# Antibody Fv mutations against the UPF0235 protein azo3464

Target, the bacterial UPF0235 protein azo3464 (residues unprefixed): MADWVREAADGSLTLTLHIQPGARQTGFAGLHGEAMKIRLAAPPVDGKANAALCAFLADFCEVPKSAVTLVSGETSRAKRVRVETKTPGLAGRLRALG

Starting Fv (heavy chain H:, light chain L:, each numbered sequentially): VH: QVQLVQSGAEVKKPGSSVKVSCKASGGSVSRLRLSWVRQAPGQGLEWMGWIQSKYVVKNYAQKFQGRVIITADESSNTAYMELNSLKSEDTAVYYCAKMGSRRDSDSSGDFVDVMGIWGQGTMVTVSS VL: DIVLTQTPLSLPVSLGDQASISCRSSQSLVDSYGYSFLHWYLQKPGQSPKLLIYKGSNRFSGVPDRFSGSGSGTDFTLKISRVEAEDLGVYFCSQDYHGKPITFGAGTKLELK

This is the structural model for those sequences.
Amino acid sequence: MADWVREAADGSLTLTLHIQPGARQTGFAGLHGEAMKIRLAAPPVDGKANAALCAFLADFCEVPKSAVTLVSGETSRAKRVRVETKTPGLAGRLRALG
Amino acid sequence: QVQLVQSGAEVKKPGSSVKVSCKASGGSVSRLRLSWVRQAPGQGLEWMGWIQSKYVVKNYAQKFQGRVIITADESSNTAYMELNSLKSEDTAVYYCAKMGSRRDSDSSGDFVDVMGIWGQGTMVTVSS
Amino acid sequence: DIVLTQTPLSLPVSLGDQASISCRSSQSLVDSYGYSFLHWYLQKPGQSPKLLIYKGSNRFSGVPDRFSGSGSGTDFTLKISRVEAEDLGVYFCSQDYHGKPITFGAGTKLELK
């Protein structure tokens, strides 16, 4: 069972992602190894794909955009994103995607 | 607020397929996480799967994998559940149900994925 | 899949009685923060299921305070302090623990003696 969602002691979540930019529609695309694959409808331009990714995740998680930050993989398809919230059940909502 | 209205009862032959509709009002079908649950006569509830099409996600219960297709059509604001290769054991009432969201305006405002709003149900009878 | 075992399957009562329904899970439904992912539904005759209790003990909007949920870990209880006619029907427990497939108990029929 892939564990692309990790819960930190402070209640924040860290997501391990594999990103495919240039797609027609932004969406989840299932597990890719230990990561969740996301197809982005954004060009692979400095910062724009990363901003689109964080906005997509904020909308899905129902949190402010400021609560979603890129932790690693700024120029890589292998990315880690932090979601800062103590909302019960969010980890389960995300894990249900795999 | 959100309402779910399902298509009418159907009588089907074994081996055929059924496609049940669930029309949403008071909200966009693509943003809702909608579950499908069935109940054979006199029996308990059985979860079949869910869809949340805005984010390109769906999940099927293992029992129905390969036989069930859950979709949503944004233009008609309607979700569908199609069950193929019907058997007499598939005779049941089929429900769509909306799962809760933090953005809901009702009292289910906790971030809890529970089925708080249910359609009226659709009876599907499979008989030879 | 997580198995939920309800007892009893049939619970005959008189109006005004206290009723107690048990739901036992094949594994813990409590996360590391203490939240329970066990919920209770009532299905009245001829109707769709309706949510009563979510996350173990929280009453859903419009649910009378004679309904209470309790328990933790693998053992959960729904209590009705004074049964009224509108409470008759089938009660189901359900779980959605950590994105696992949603499952239901077999149901408990609350009916008049």

All structures and binding effects described here were predicted by computation, and none was measured experimentally.

## Trial 1: H:Tyr55Arg + L:Tyr33Phe

H:Tyr55Arg + L:Tyr33Phe was strongly disfavored relative to the starting design. H:Tyr55, in CDR-H2, had rested against target Phe28, Phe56, Asp59 and Phe60, hydrogen bonding to Asp59 and, backbone to backbone, to Phe28. L:Tyr33, in CDR-L1, had touched Gly11. The variant could not be placed reliably on the target. A charged arginine probably suited the aromatic patch poorly, although the mutations were not separated.

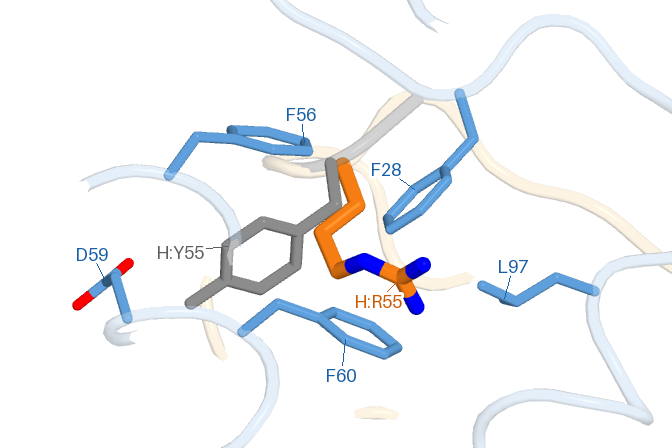
H:Tyr55Arg overlaid on the earlier pose near Phe28, Phe56, Asp59, Phe60 and Leu97, with the old side chain gray, the new one orange and target residues blue. Dashes in these pictures mark polar contacts in a single prediction; the text goes by what most predictions agree on, which may be fewer bonds.

## Trial 2: H:Lys54Ser + H:Tyr55Gly

With H:Lys54Ser + H:Tyr55Gly, computed binding went down sharply. Serine could not reproduce the salt bridge from H:Lys54 to Asp59, and glycine left no side chain to cover the target's phenylalanines. No dependable binding mode emerged, plausibly because CDR-H2 had given up both a charge pair and its aromatic anchor.

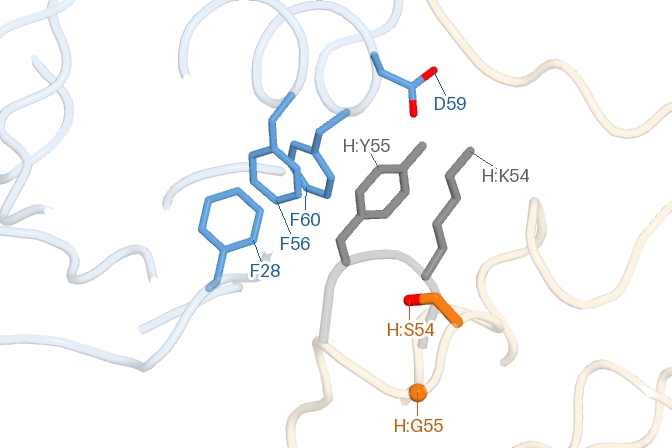
H:Lys54Ser + H:Tyr55Gly overlaid on the earlier pose, with Phe28, Phe56, Asp59 and Phe60.

## Trial 3: H:Ser101Asp + H:Phe111Pro

The predicted effect of H:Ser101Asp + H:Phe111Pro, both in CDR-H3, was strongly negative. H:Ser101 had hydrogen bonded to Glu62, whereas aspartate set a negative charge against that acidic residue. H:Phe111 had lain against Glu62 and Thr87, and proline made no lasting contact. Repulsion and lost packing may both have contributed.

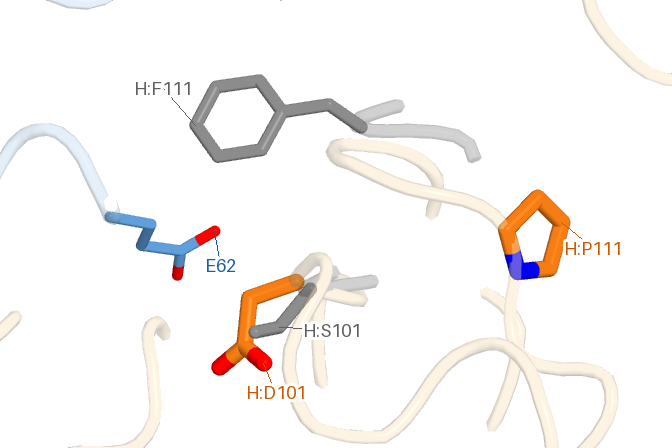
H:Ser101Asp + H:Phe111Pro near Glu62, with the old binder overlaid on the new pose.

## Trial 4: H:Lys54Arg + H:Ser101Ala

Predicted affinity was much lower for H:Lys54Arg + H:Ser101Ala. Arginine kept the salt bridge to Asp59, and H:Tyr55 gained a hydrogen bond to that residue's backbone. Alanine, lacking a hydroxyl, lost the bond to Glu62. Neighboring H:Arg102 also lost its backbone hydrogen bond and packing with Glu62 and its bond to Thr87, suggesting that the serine helped hold this loop in place.

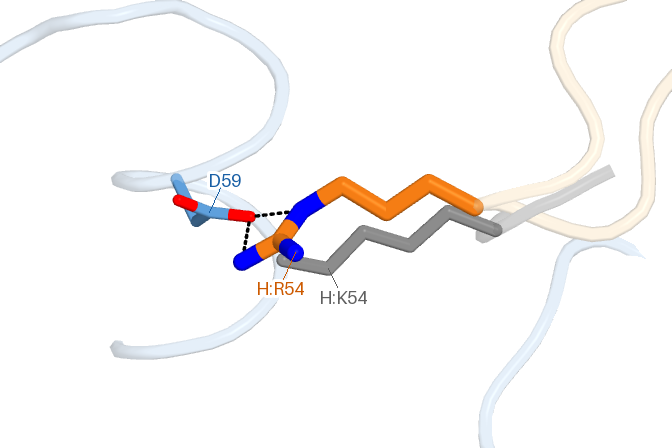
H:Lys54Arg beside Asp59.

## Trial 5: H:Tyr55Phe + H:Gly100Arg

The calculation favored H:Tyr55Phe + H:Gly100Arg, which became the working design. Phenylalanine preserved the ring packing and the backbone bond to Phe28, giving up the hydrogen bond to Asp59. The H:Lys54 salt bridge also disappeared, and H:Arg100, like the glycine before it, only grazed Arg93. These contacts did not explain the gain, but they indicated that the tyrosine hydroxyl was dispensable.

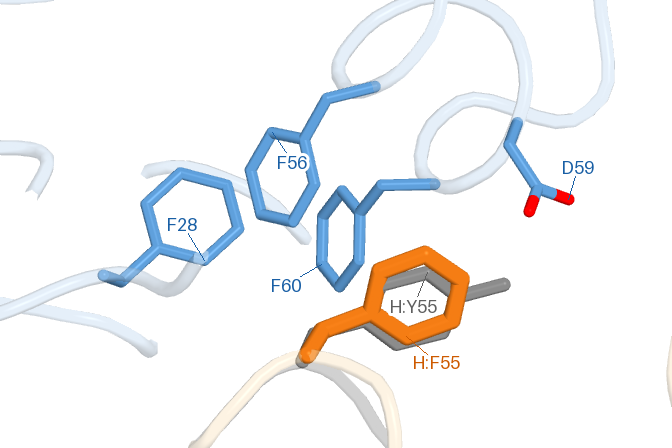
H:Tyr55Phe with Phe28, Phe56, Asp59 and Phe60.

## Trial 6: H:Val57Ala

Computed binding went up with H:Val57Ala, and the mutation was carried forward. Valine at this CDR-H2 position had pressed against Phe28 and Leu97, while alanine only brushed Phe28, Phe60 and Leu97. Since direct contact decreased, the smaller side chain may have helped by letting the surrounding loop settle more comfortably on the hydrophobic surface.

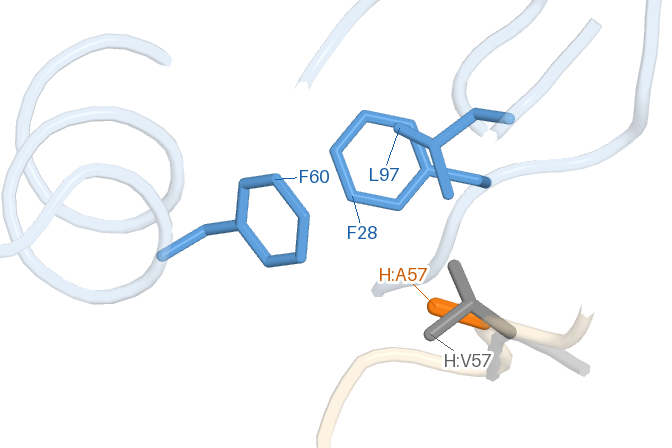
H:Val57Ala with Phe28, Phe60 and Leu97.

## Trial 7: H:Ala57Leu + H:Lys58Phe

H:Ala57Leu + H:Lys58Phe had a large negative predicted effect. Leucine made fuller contact with Phe28, Phe60 and Leu97, while H:Phe58 lost the lysine's marginal contact with Ala96. Hydrogen bonds formed from H:Arg103 to Glu62 and from L:Tyr33 to Glu7, but H:Asn59 lost its bond to the Ala96 backbone, and H:Arg33 and H:Phe111 drew away from Arg93 and Gly89, respectively. Crowding at H:57 would fit the preceding trial, though H:Phe58 could also have been responsible.

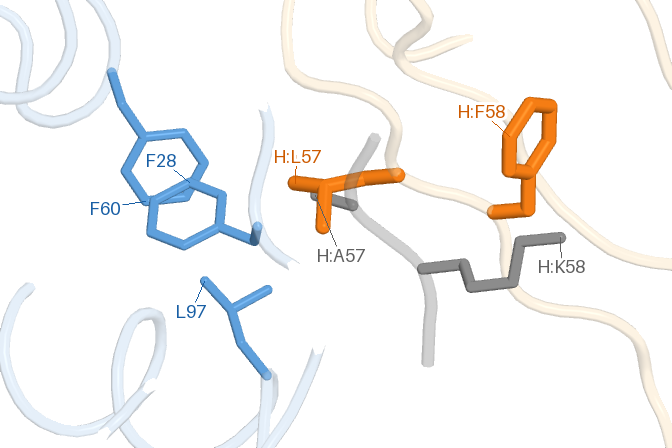
H:Ala57Leu + H:Lys58Phe with Phe28, Phe60 and Leu97.

## Trial 8: H:Arg33Ala + L:His98Gln

Predicted affinity was higher with H:Arg33Ala + L:His98Gln, and both mutations entered the working design. H:Arg33, in CDR-H1, had sat against the like-charged Arg93, which alanine scarcely reached. In CDR-L3, glutamine hydrogen bonded to Arg95, where histidine had merely skimmed Gly92. H:Trp50 gained packing with Leu97 and a bond to the Ala96 backbone, and the H:Arg103 backbone bonded to Glu62. Relieved repulsion and the new polar contacts were both plausible causes.

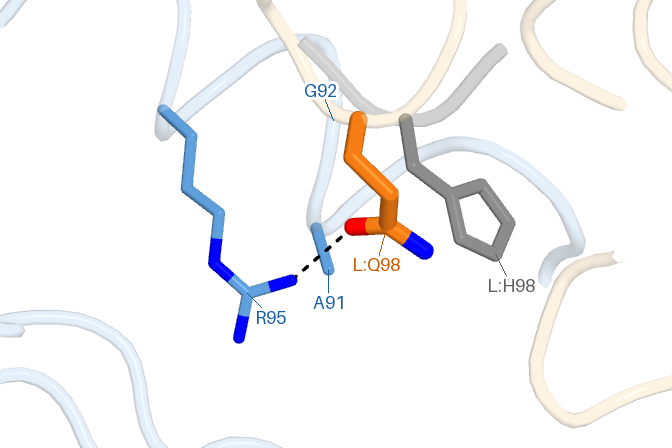
L:His98Gln with Ala91, Gly92 and Arg95.

## Trial 9: H:Arg102Asn + L:Ser32Arg

H:Arg102Asn + L:Ser32Arg left computed binding essentially unchanged and was not adopted. Asparagine retained the backbone-mediated bonds with Glu62 and the packing against Glu62 and Thr87, but not the hydrogen bond to Thr87. L:Ser32 had bonded to Glu7; arginine lay along that residue and bonded to its backbone. H:Trp50 and H:Asn59 lost their bonds to Ala96, perhaps offset by added packing around Arg93 and Ala96.

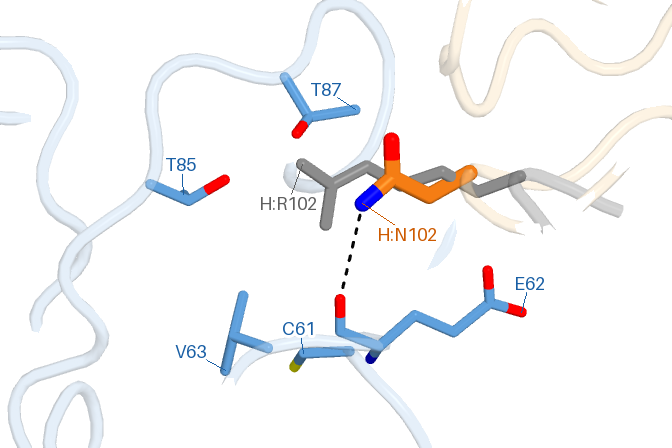
H:Arg102Asn with Cys61, Glu62, Val63, Thr85 and Thr87.

## Trial 10: H:Phe55Met + L:Gln98His

The calculation strongly disfavored H:Phe55Met + L:Gln98His. The pair removed the ring from the phenylalanine patch and the glutamine that had bonded to Arg95, and the complex could no longer be modelled with confidence. Earlier designs had docked with L:His98, so suspicion fell mainly on methionine, which is hydrophobic but flexible and lacks a flat aromatic face.

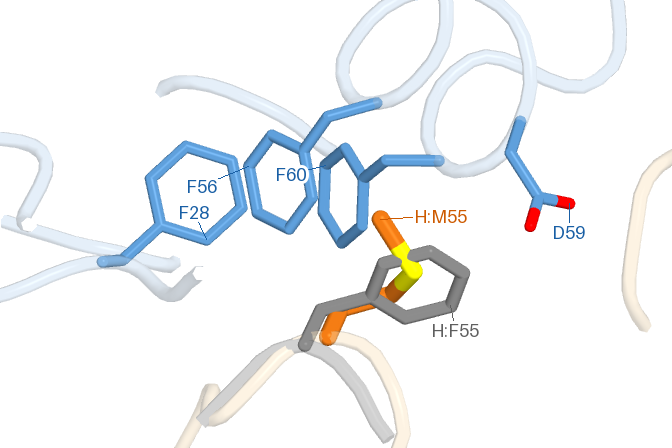
H:Phe55Met overlaid on the earlier pose, with Phe28, Phe56, Asp59 and Phe60.

## Trial 11: H:Leu34Ile + H:Arg100Ile

Computed binding fell steeply with H:Leu34Ile + H:Arg100Ile. Neither residue at H:34 made persistent target contact. The H:Arg100 backbone had by now been hydrogen bonded to Arg93, whereas isoleucine only glanced off Gln25. H:Trp50 lost its hold on Ala96, and L:Ser32 its bond to Glu7. Either β-branched replacement might have altered the loop conformations.

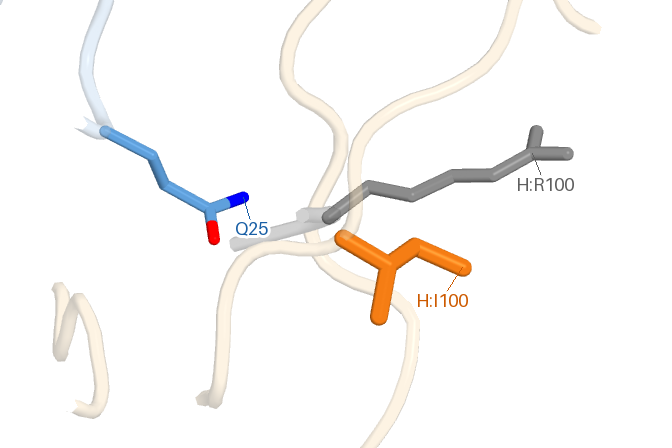
H:Arg100Ile near Gln25, with the old binder overlaid on the new pose.

## Trial 12: H:Trp50Leu + H:Phe55Glu

For H:Trp50Leu + H:Phe55Glu, predicted affinity was far lower. H:Trp50 had covered Phe60, Ala96 and Leu97 and hydrogen bonded to the Ala96 backbone, while H:Phe55 had occupied the adjoining aromatic patch. The variant's placement was uncertain. Leucine offers less surface and no side-chain donor, and glutamate is charged, so both probably matched this nonpolar region poorly.

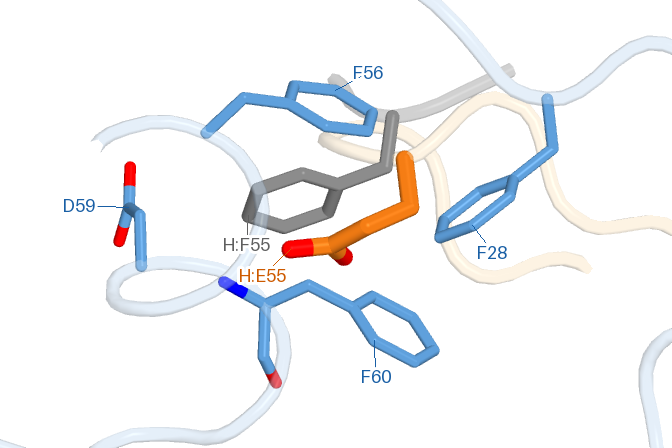
H:Phe55Glu from the double mutant overlaid on the earlier pose, with Phe28, Phe56, Asp59 and Phe60.

## Trial 13: H:Phe55Glu

H:Phe55Glu alone also had a strongly negative predicted effect. Even with H:Trp50 intact, no reliable complex was obtained, so this mutation was sufficient for a large loss. In the original pose, its carboxylate would have replaced a ring among Phe28, Phe56 and Phe60 and faced Asp59, likely incurring both desolvation and repulsion.

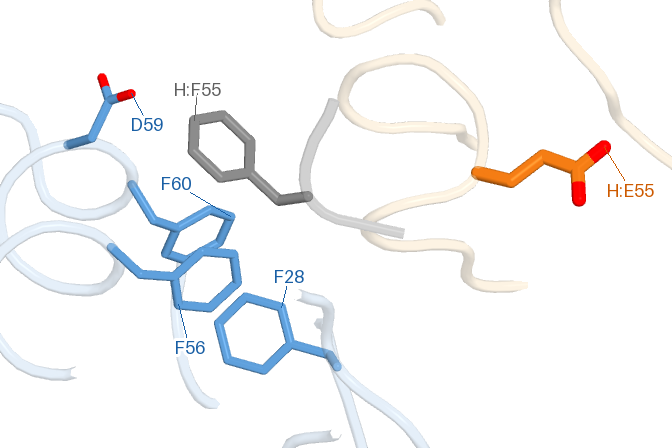
The single mutation H:Phe55Glu overlaid on the earlier pose, with Phe28, Phe56, Asp59 and Phe60.

## Trial 14: H:Phe55Val + L:Tyr33Met

H:Phe55Val + L:Tyr33Met was heavily disfavored by the calculation. Valine still met Phe56, Asp59 and Phe60 but lost the packing and backbone bond with Phe28. L:Met33 touched Glu7 and Ala9, whereas the tyrosine had lain along Lys86, Thr87 and Pro88. The Fv shifted: H:Gln52 engaged Asp59 and Phe60, while H:Trp50 left Ala96 and H:Val56 left Gly27. Valine may have been too short to span the patch, though the methionine could have contributed.

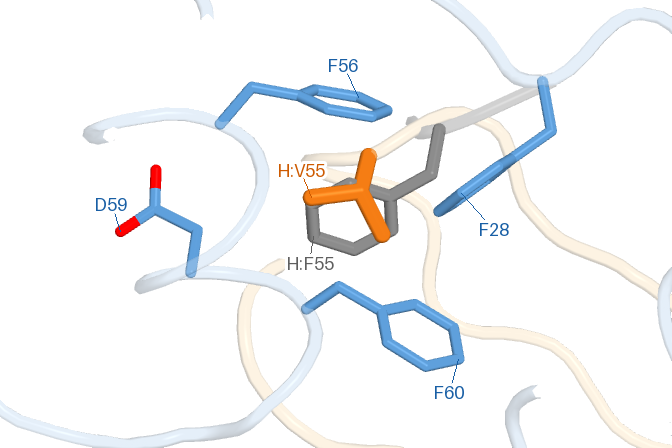
H:Phe55Val with Phe28, Phe56, Asp59 and Phe60.

## Trial 15: H:Arg103Asn

The predicted effect of H:Arg103Asn was neutral, and the working design was kept. Asparagine made the same backbone hydrogen bond and packing with Glu62, suggesting that the positive charge mattered little. L:Tyr33 gained contacts with Ala8 and Gly11, while the bonds from H:Trp50 to Ala96, H:Arg102 to Thr87 and L:Ser32 to Glu7 lapsed.

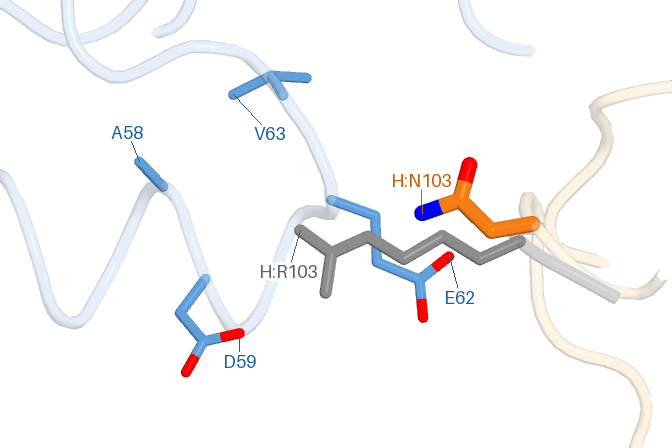
H:Arg103Asn with Ala58, Asp59, Glu62 and Val63.

## Trial 16: H:Asp113Tyr

Predicted affinity hardly moved with H:Asp113Tyr, which was not retained. The aspartate, in CDR-H3, had formed a salt bridge with Arg93; tyrosine instead leaned on that residue and hydrogen bonded to its backbone. These contacts apparently compensated for the lost charge pair, even though H:Trp50, H:Arg100 and L:Ser32 each lost a hydrogen bond.

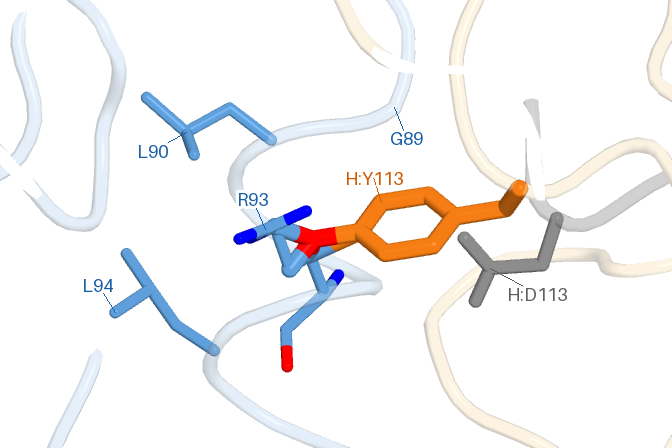
H:Asp113Tyr with Gly89, Leu90, Arg93 and Leu94.

## Trial 17: H:Arg102Lys

H:Arg102Lys made no appreciable difference to computed binding and was not carried forward. Lysine reproduced the arginine's hydrogen bonds and packing with Glu62 and Thr87. Together with the asparagine variant, this suggested that the loop's backbone position mattered more here than the guanidinium group.

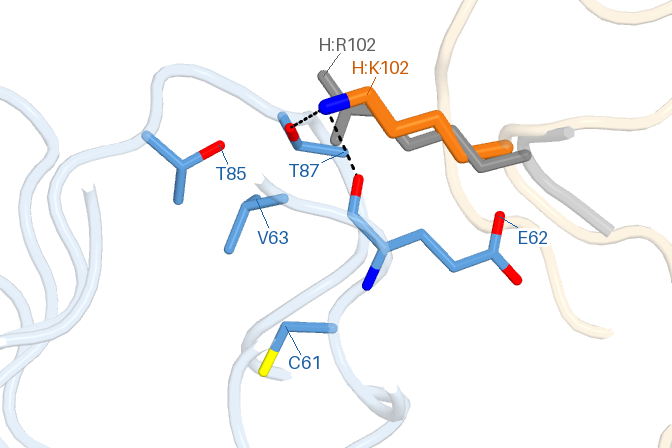
H:Arg102Lys with Cys61, Glu62, Val63, Thr85 and Thr87.

## Final design

The best design was that of trial 8, carrying H:Arg33Ala + H:Tyr55Phe + H:Val57Ala + H:Gly100Arg + L:His98Gln. Its predicted affinity was much higher than that of the starting Fv, and its interface was modelled with confidence.

Final sequence: VH: QVQLVQSGAEVKKPGSSVKVSCKASGGSVSRLALSWVRQAPGQGLEWMGWIQSKFVAKNYAQKFQGRVIITADESSNTAYMELNSLKSEDTAVYYCAKMRSRRDSDSSGDFVDVMGIWGQGTMVTVSS VL: DIVLTQTPLSLPVSLGDQASISCRSSQSLVDSYGYSFLHWYLQKPGQSPKLLIYKGSNRFSGVPDRFSGSGSGTDFTLKISRVEAEDLGVYFCSQDYQGKPITFGAGTKLELK

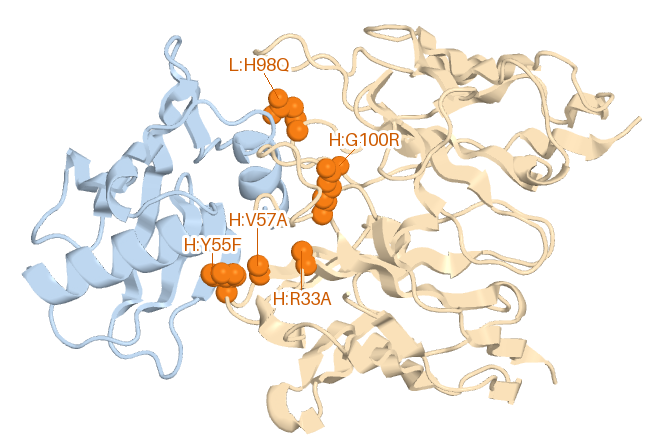
The whole final complex, with the target pale blue, the Fv pale orange and the side chains differing from the start as orange spheres.

## What the predictions favored for this target

The predictions favored aromatic cover for the target's hydrophobic face: H:Phe55 against Phe28, Phe56 and Phe60, with H:Trp50 over Phe60, Ala96 and Leu97. Every variant lacking a ring at H:55 was strongly disfavored, although only glutamate was tested alone. Nearby at H:57, alanine was preferred to valine.

Around Glu62, the favored designs kept a small hydrogen-bond donor at H:101, backbone contacts from H:102 and H:103, and H:Phe111 spanning the surface from Cys61 and Glu62 to Thr87 and Arg93. Side-chain identity appeared less important at H:102 and H:103. Arg93 accepted either an acidic or an aromatic partner at H:113, and the best design combined alanine at H:33 with a glutamine at L:98 that reached Arg95. It also kept H:Arg31 paired with Asp59, the H:Arg100 backbone bonded to Arg93, and L:Tyr33, L:Tyr35 and L:Phe37 along the loop from Lys86 to Gly89.

The calculations argued against charged or non-aromatic residues at H:55 and bulk at H:57. Less directly, since the evidence came from paired mutations, they also argued against losing the H:Ser101 hydroxyl or placing like charges beside Glu62 or Arg93.